Target, a phage protein: MSIFEQFRHYLATARLIDGFTVQMVTWIEQKGDGGKAQYMVFQPSGGTGRLDDLSADDNVQVILVSGQNDPQPVIQRAQEILDYVAAHPDDDCLNAVFNLGGMPTPIPTQENRYIIRLLFRCTS

Starting nanobody: EVQLVESGGGLVQPGRSLTLSCAASGFISSSYSVGWYRQAPGKQRELVAAIYRGFTFYADSVKGRFTISRDNAKNSIYLQMNSLRPEDTALYYCAAVRDPDLTSYWGQGTQVTVSS

In silico complex, binder last:
Amino acid sequence: MSIFEQFRHYLATARLIDGFTVQMVTWIEQKGDGGKAQYMVFQPSGGTGRLDDLSADDNVQVILVSGQNDPQPVIQRAQEILDYVAAHPDDDCLNAVFNLGGMPTPIPTQENRYIIRLLFRCTS
Amino acid sequence: EVQLVESGGGLVQPGRSLTLSCAASGFISSSYSVGWYRQAPGKQRELVAAIYRGFTFYADSVKGRFTISRDNAKNSIYLQMNSLRPEDTALYYCAAVRDPDLTSYWGQGTQVTVSS
């Protein structure tokens, strides 16, 4: 199980993915619901870390995508995730979990949704 | 803007292979996730395989049988499908999703039919 799949499990155990359509690596908007679905996307961070001392493979990005014109639930859940990680920096599978970069400003989309991108460092 | 055109679909027998190609026009940087999705009649579109910043991901139903690749020089994305099964029958779409606003570009799809 990849590190970003383990992080999804970590949040699932805390019931922090409840109410979200969970997707892996990339986002696809579902149709037929009037834009009401909200999404949580788990991505590996493919950036560059430091040379040999740090691996970007240990970084996980969690992307929350709101329902159309309805950003407050994802703003609230993003804060709940940040608070949970601060209080529970490990679990049975992850040796260390911590947030990088805090709460970002939400990004609007062309589809009238809002995006919050959270970044975490995870080791197992 | 980005335009995506799929090709390589067709009718094949179970156990055979196909290669799907997706030709992109326009700029696709490393900040895009690129992938293949499929939709069978009466079902939702599902992710088949994706590439993001050099990482690959596969749906459980295709692991070990399908391989996604990207050729930046040809601005193309490929899906090698081996050991095809009737349940792989679907309309296959290529997609690119741009960071950070998740702007999405989709092809028209190419049909893959695996008859048993």

The site combines a largely hydrophobic stretch of the target, M24 to I28, with strands bearing Q43, P44, I115 and R117. The nanobody covers it mainly with CDR2, CDR3 and framework side chains. Numbering runs sequentially along each chain and follows no antibody scheme. All structures and outcomes here are computed, and none has been checked by experiment. Each step changes the nanobody and is compared with the reference, the best design so far.

What does Y52Q do in CDR2?

Prediction: It comes out ahead. Tyrosine rests against target Q43, and glutamine keeps that contact while adding a hydrogen bond. Pairing the two amides probably suits this pose. Binder S33 and A50 also settle against target T26, and Y52Q joins the reference.

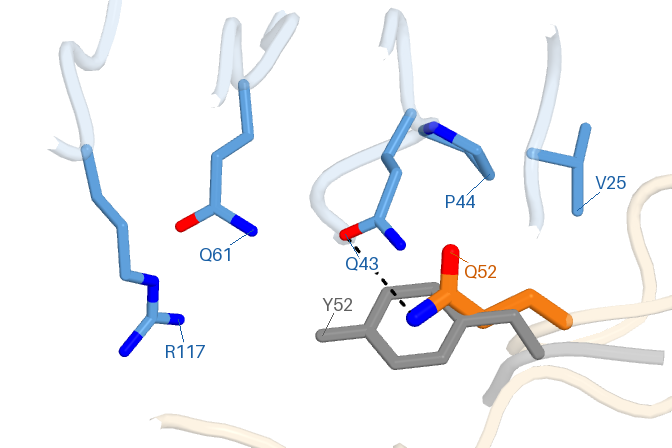
Y52Q beside target V25, Q43 and P44, with the old side chain gray, the new one orange and target residues blue. Here and below, any dashes link polar atoms that lie close in one sampled model; the text goes by what most predictions agree on, which may be fewer bonds.

How does Q52F+V97S+D99S fare across CDR2 and CDR3?

Prediction: The effect is strongly negative. F52 reaches target V25 and P44 but cannot hydrogen-bond to target Q43. S99 gives up the salt bridge to target R117, while position 97 stays marginal. Both polar losses could matter, but this step cannot separate them.

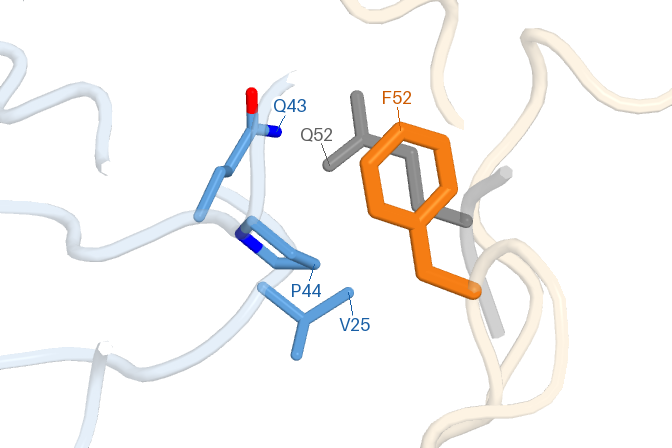
Q52F with target V25, Q43 and P44.

What follows from V97I in CDR3?

Prediction: A much weaker binder is expected. Valine only grazes target T26 and W27, whereas isoleucine presses on T26. Binder S33 and L47 lose their packing on that threonine, so the extra bulk may displace its neighbors.

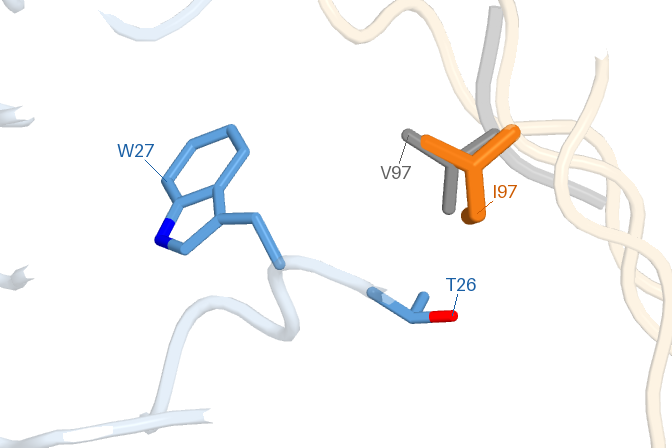
V97I near target T26 and W27.

What about F57W+D101S+S104T?

Prediction: The set is computed to be unfavorable. In CDR2, F57 lies against target E5, M24 and V25, of which tryptophan retains only M24. The hydrogen bond from binder Q52 to target Q43 also goes. Both CDR3 positions remain peripheral, making W57 a plausible but unproven cause.

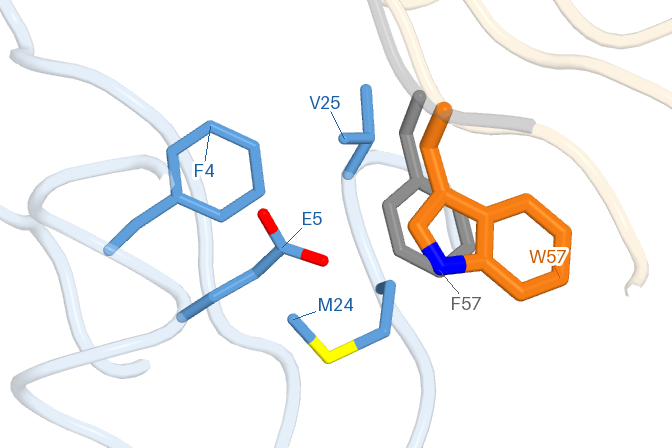
F57W with target F4, E5, M24 and V25.

How does CDR2 take F55K?

Prediction: The design falls far behind. Lysine forms a salt bridge with target D57 and still meets P44, but loses the ring's contact with target F4. Packing around target T26 also loosens. The new charge pair apparently cannot repay these losses.

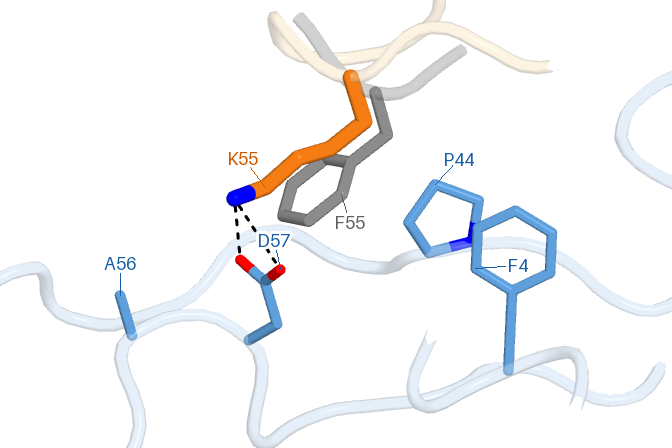
F55K among target F4, P44, A56 and D57.

And T56I, next door?

Prediction: Its effect is negative. Threonine brushes target F4, while isoleucine makes no lasting contact. Elsewhere, binder S33 and L47 lose packing on target T26 as Y37 and V97 of the binder gain contacts there. The contacts offer no clear explanation.

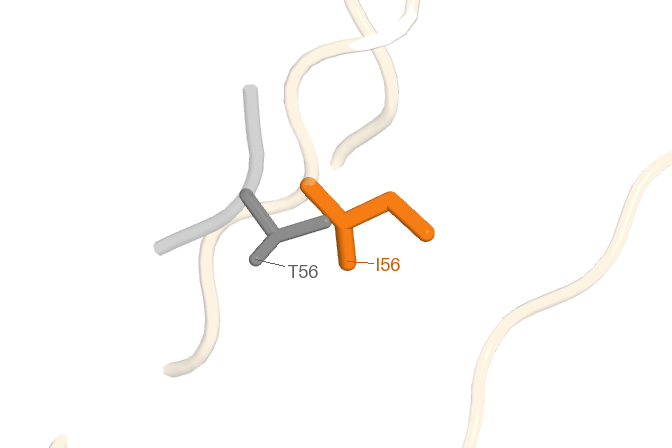
T56I, with no target residue close enough to draw.

What happens with P100F in CDR3?

Prediction: This is expected to be a stronger binder. Proline lies against target I107 and R117. Phenylalanine keeps the I107 contact and engages R117 through a backbone hydrogen bond, while binder D99 gains hydrogen bonds to target Q61 and R117. Removing proline's constraint may let the loop align better. P100F is carried forward with Y52Q.

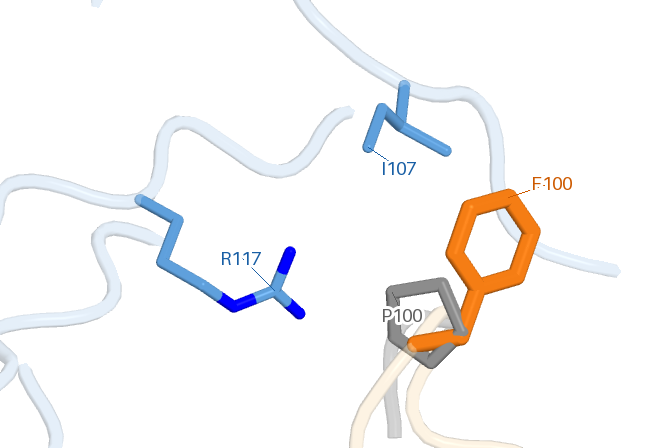
P100F beside target I107 and R117.

How does CDR3 respond to V97R+D101T+L102Y?

Prediction: The combination is severely damaging. In the reference, L102 nestles among target W27, I63 and I115, while V97 and D101 make only glancing contact. The variant cannot be placed on the target with confidence, so there are no new contacts to explain the result.

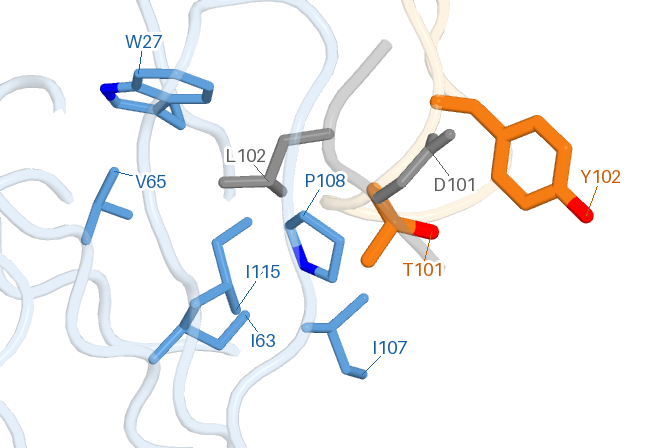
L102Y and D101T with target W27, I63, P108 and I115.

What does Q52F do on its own?

Prediction: It comes out far behind. The ring touches target Q43 and P44, but the hydrogen bond to Q43 disappears, as does packing by binder S33 and A50 on target T26. This roughly reverses the first step and suggests that glutamine fits the present pose better.

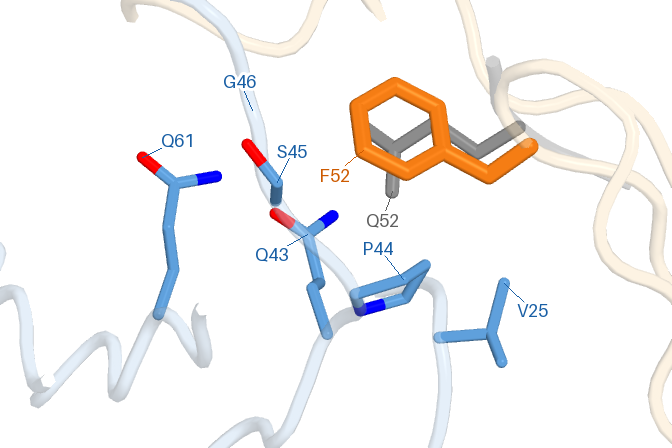
Q52F near target V25, Q43, P44 and Q61.

Where does A50K in CDR2 leave the design?

Prediction: It is computed to be highly unfavorable. Alanine fits against target V25 and T26. Lysine keeps V25 and hydrogen-bonds to its backbone, but the nanobody moves and its S33 loses hold of both residues. There seems to be too little room for a long, charged side chain.

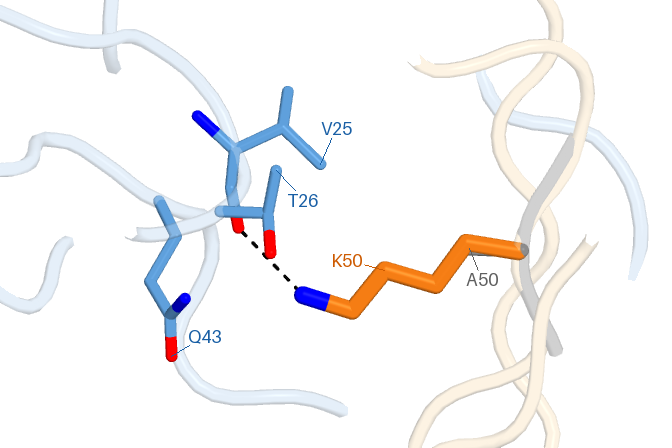
A50K with target V25, T26 and Q43, the old binder overlaid on the new pose.

What is the effect of L102V in CDR3?

Prediction: The effect is sharply negative. Leucine's contacts with target W27, I63 and I115 vanish, valine finds no stable partner, and the binder repositions. Valine is probably too short to reach this hydrophobic patch.

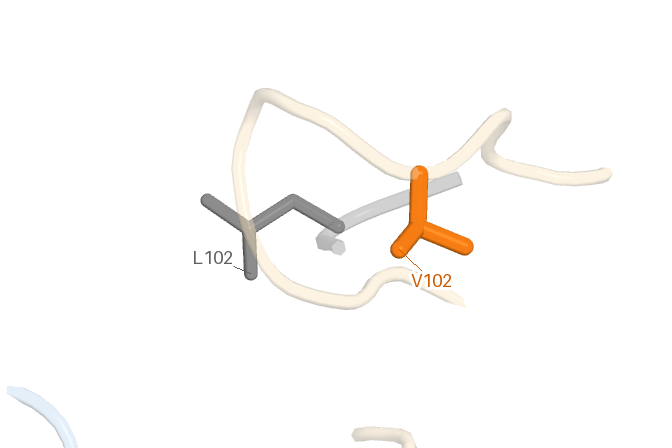
L102V, with the old binder overlaid on the new pose and no target residue close enough to draw.

And L102F at the same position?

Prediction: A weaker binder is expected. Phenylalanine keeps leucine's partners and adds target T26, but binder S33 loses its hydrogen bond to that threonine and binder Y37 its packing. In this setting, the ring may fit at its neighbors' expense.

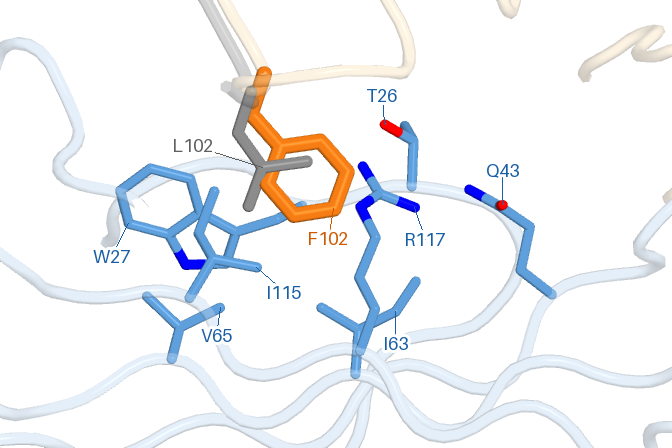
L102F among target T26, W27, I63 and I115.

What comes of Q52F+F100R+L102F?

Prediction: Together they are advantageous. The nanobody shifts, and F52 lies against target V25 and Q43 without the former hydrogen bond. R100 gives up target I107 and only skims R117, while F102 adds target R117 to the W27, I63 and I115 patch. Q52F and L102F each fall behind alone, so the altered pose may be what accommodates them. F100R is not tested alone and cannot be given the credit. All three enter the reference.

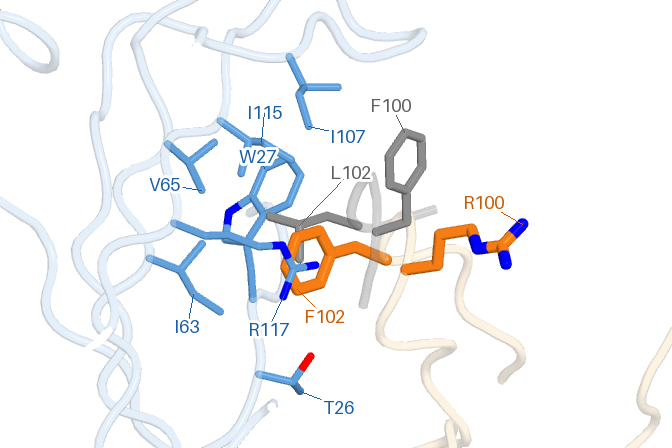
L102F and F100R with target W27, I63, I107, I115 and R117.

How does the aromatic exchange F52Y+F57W+F102Y fare?

Prediction: It lands far behind. Y52 extends to target P44 and G46, W57 hydrogen-bonds to target E5 but leaves F4, and Y102 loses target R117. The salt bridge from binder K63 to target E5 also breaks. The larger, more polar rings may fit less well, though none can be singled out.

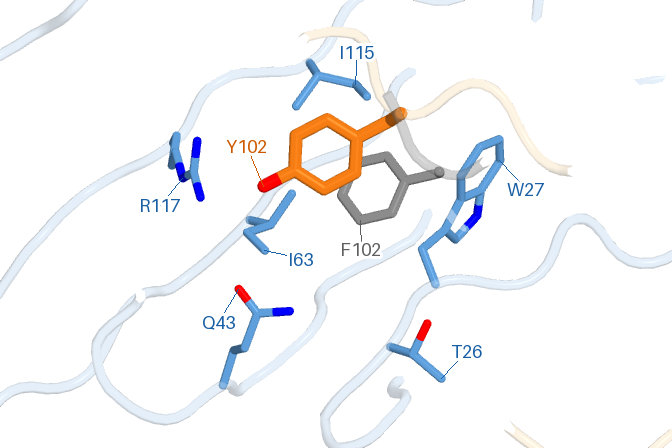
F102Y near target W27, I63, I115 and R117.

What does R53T do in CDR2?

Prediction: It is computed to be unfavorable. Arginine lightly touches target G47, and threonine has no persistent contact. Binder F102 also loses its packing on target R117, hinting at an indirect effect that the local contacts do not explain.

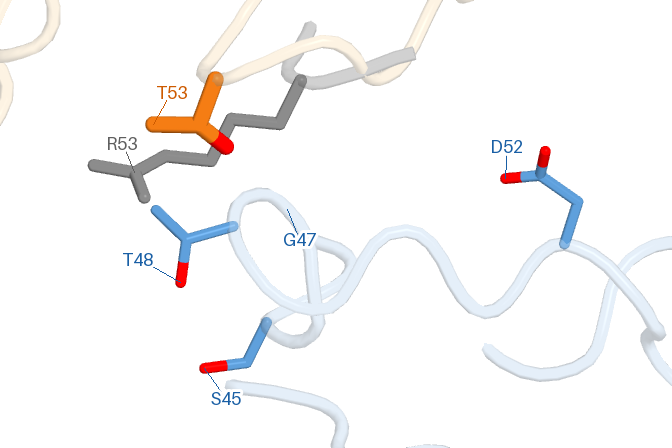
R53T with target S45, G47, T48 and D52.

What about D99S alone in CDR3?

Prediction: The substitution is strongly damaging. Aspartate makes a salt bridge with target R117 and a hydrogen bond to target Q43. Serine loses both and preserves only the backbone hydrogen bond to R117, presumably because it lacks the charge and reach.

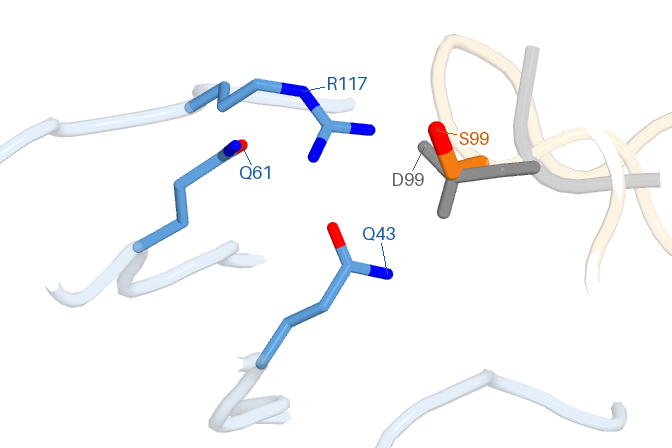
D99S beside target Q43, Q61 and R117.

How does F52W+F55I+F57L play out in CDR2?

Prediction: This is expected to be a far weaker binder. W52 trades target V25 for P44, I55 stays on target P44, and L57 keeps target M24 and V25 but loses F4 and E5. Poorer coverage of V25 and the target helix may be responsible.

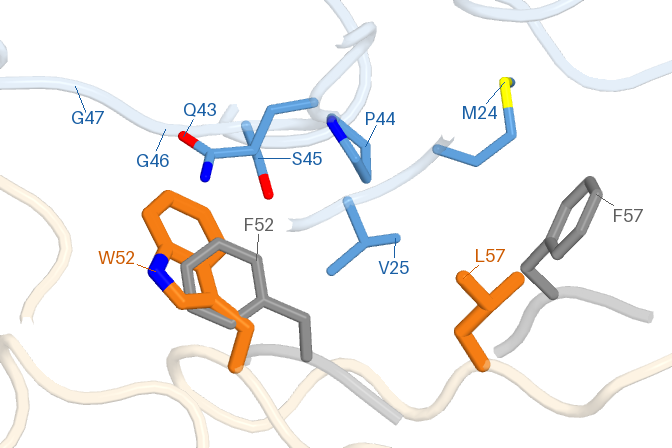
F52W and F57L with target M24, V25, Q43 and P44.

What does F55I do by itself?

Prediction: It is tolerated, coming out about level. Isoleucine rests on target P44 as phenylalanine does, suggesting that the previous step's loss involves positions 52 or 57. The reference keeps F55.

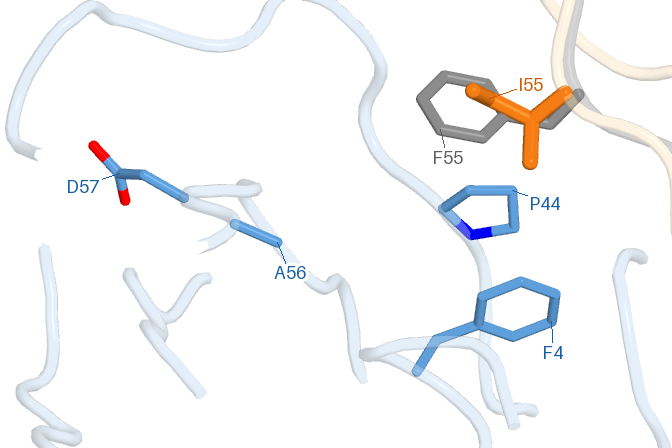
F55I near target F4, P44, A56 and D57.

The best design differs from the start by Y52F+P100R+L102F and comes out far ahead of it in the prediction, with a confidently modelled interface.

Its sequence: EVQLVESGGGLVQPGRSLTLSCAASGFISSSYSVGWYRQAPGKQRELVAAIFRGFTFYADSVKGRFTISRDNAKNSIYLQMNSLRPEDTALYYCAAVRDRDFTSYWGQGTQVTVSS

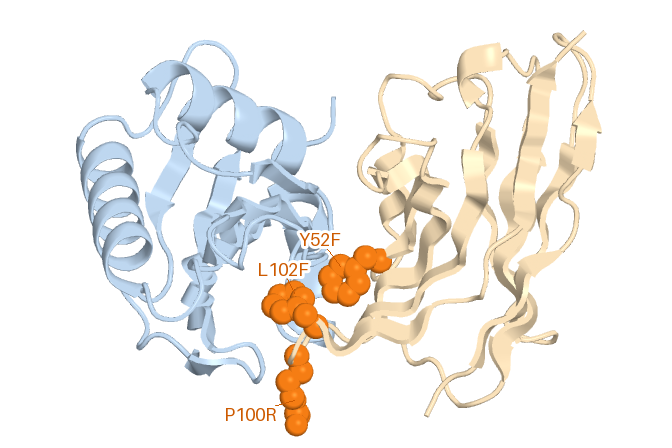
The whole final complex, with the target pale blue, the binder pale orange and side chains that differ from the start as orange spheres.

The predictions favor a binder that combines an acidic anchor with well-fitted hydrophobic side chains. In CDR3, aspartate at 99 engages target R117 and Q43, while position 102 needs enough nonpolar reach for target W27, I63 and I115. In CDR2, phenylalanine at 57 spans target F4, E5, M24 and V25, and either phenylalanine or isoleucine at 55 covers target P44. The framework contributes too, with Y37 and W106 on target I28 and K63 paired with target E5.

Some preferences depend on context. Glutamine at binder position 52 and leucine at 102 are favored in the earlier pose, while phenylalanines at both are favored alongside R100 in the shifted one. The predictions disfavor removing the charge at 99, shortening 102, placing lysine at 50 or 55, enlarging 97 and, less strongly, the peripheral substitutions R53T and T56I. A new contact is best judged together with what it costs elsewhere, especially around target V25 and T26.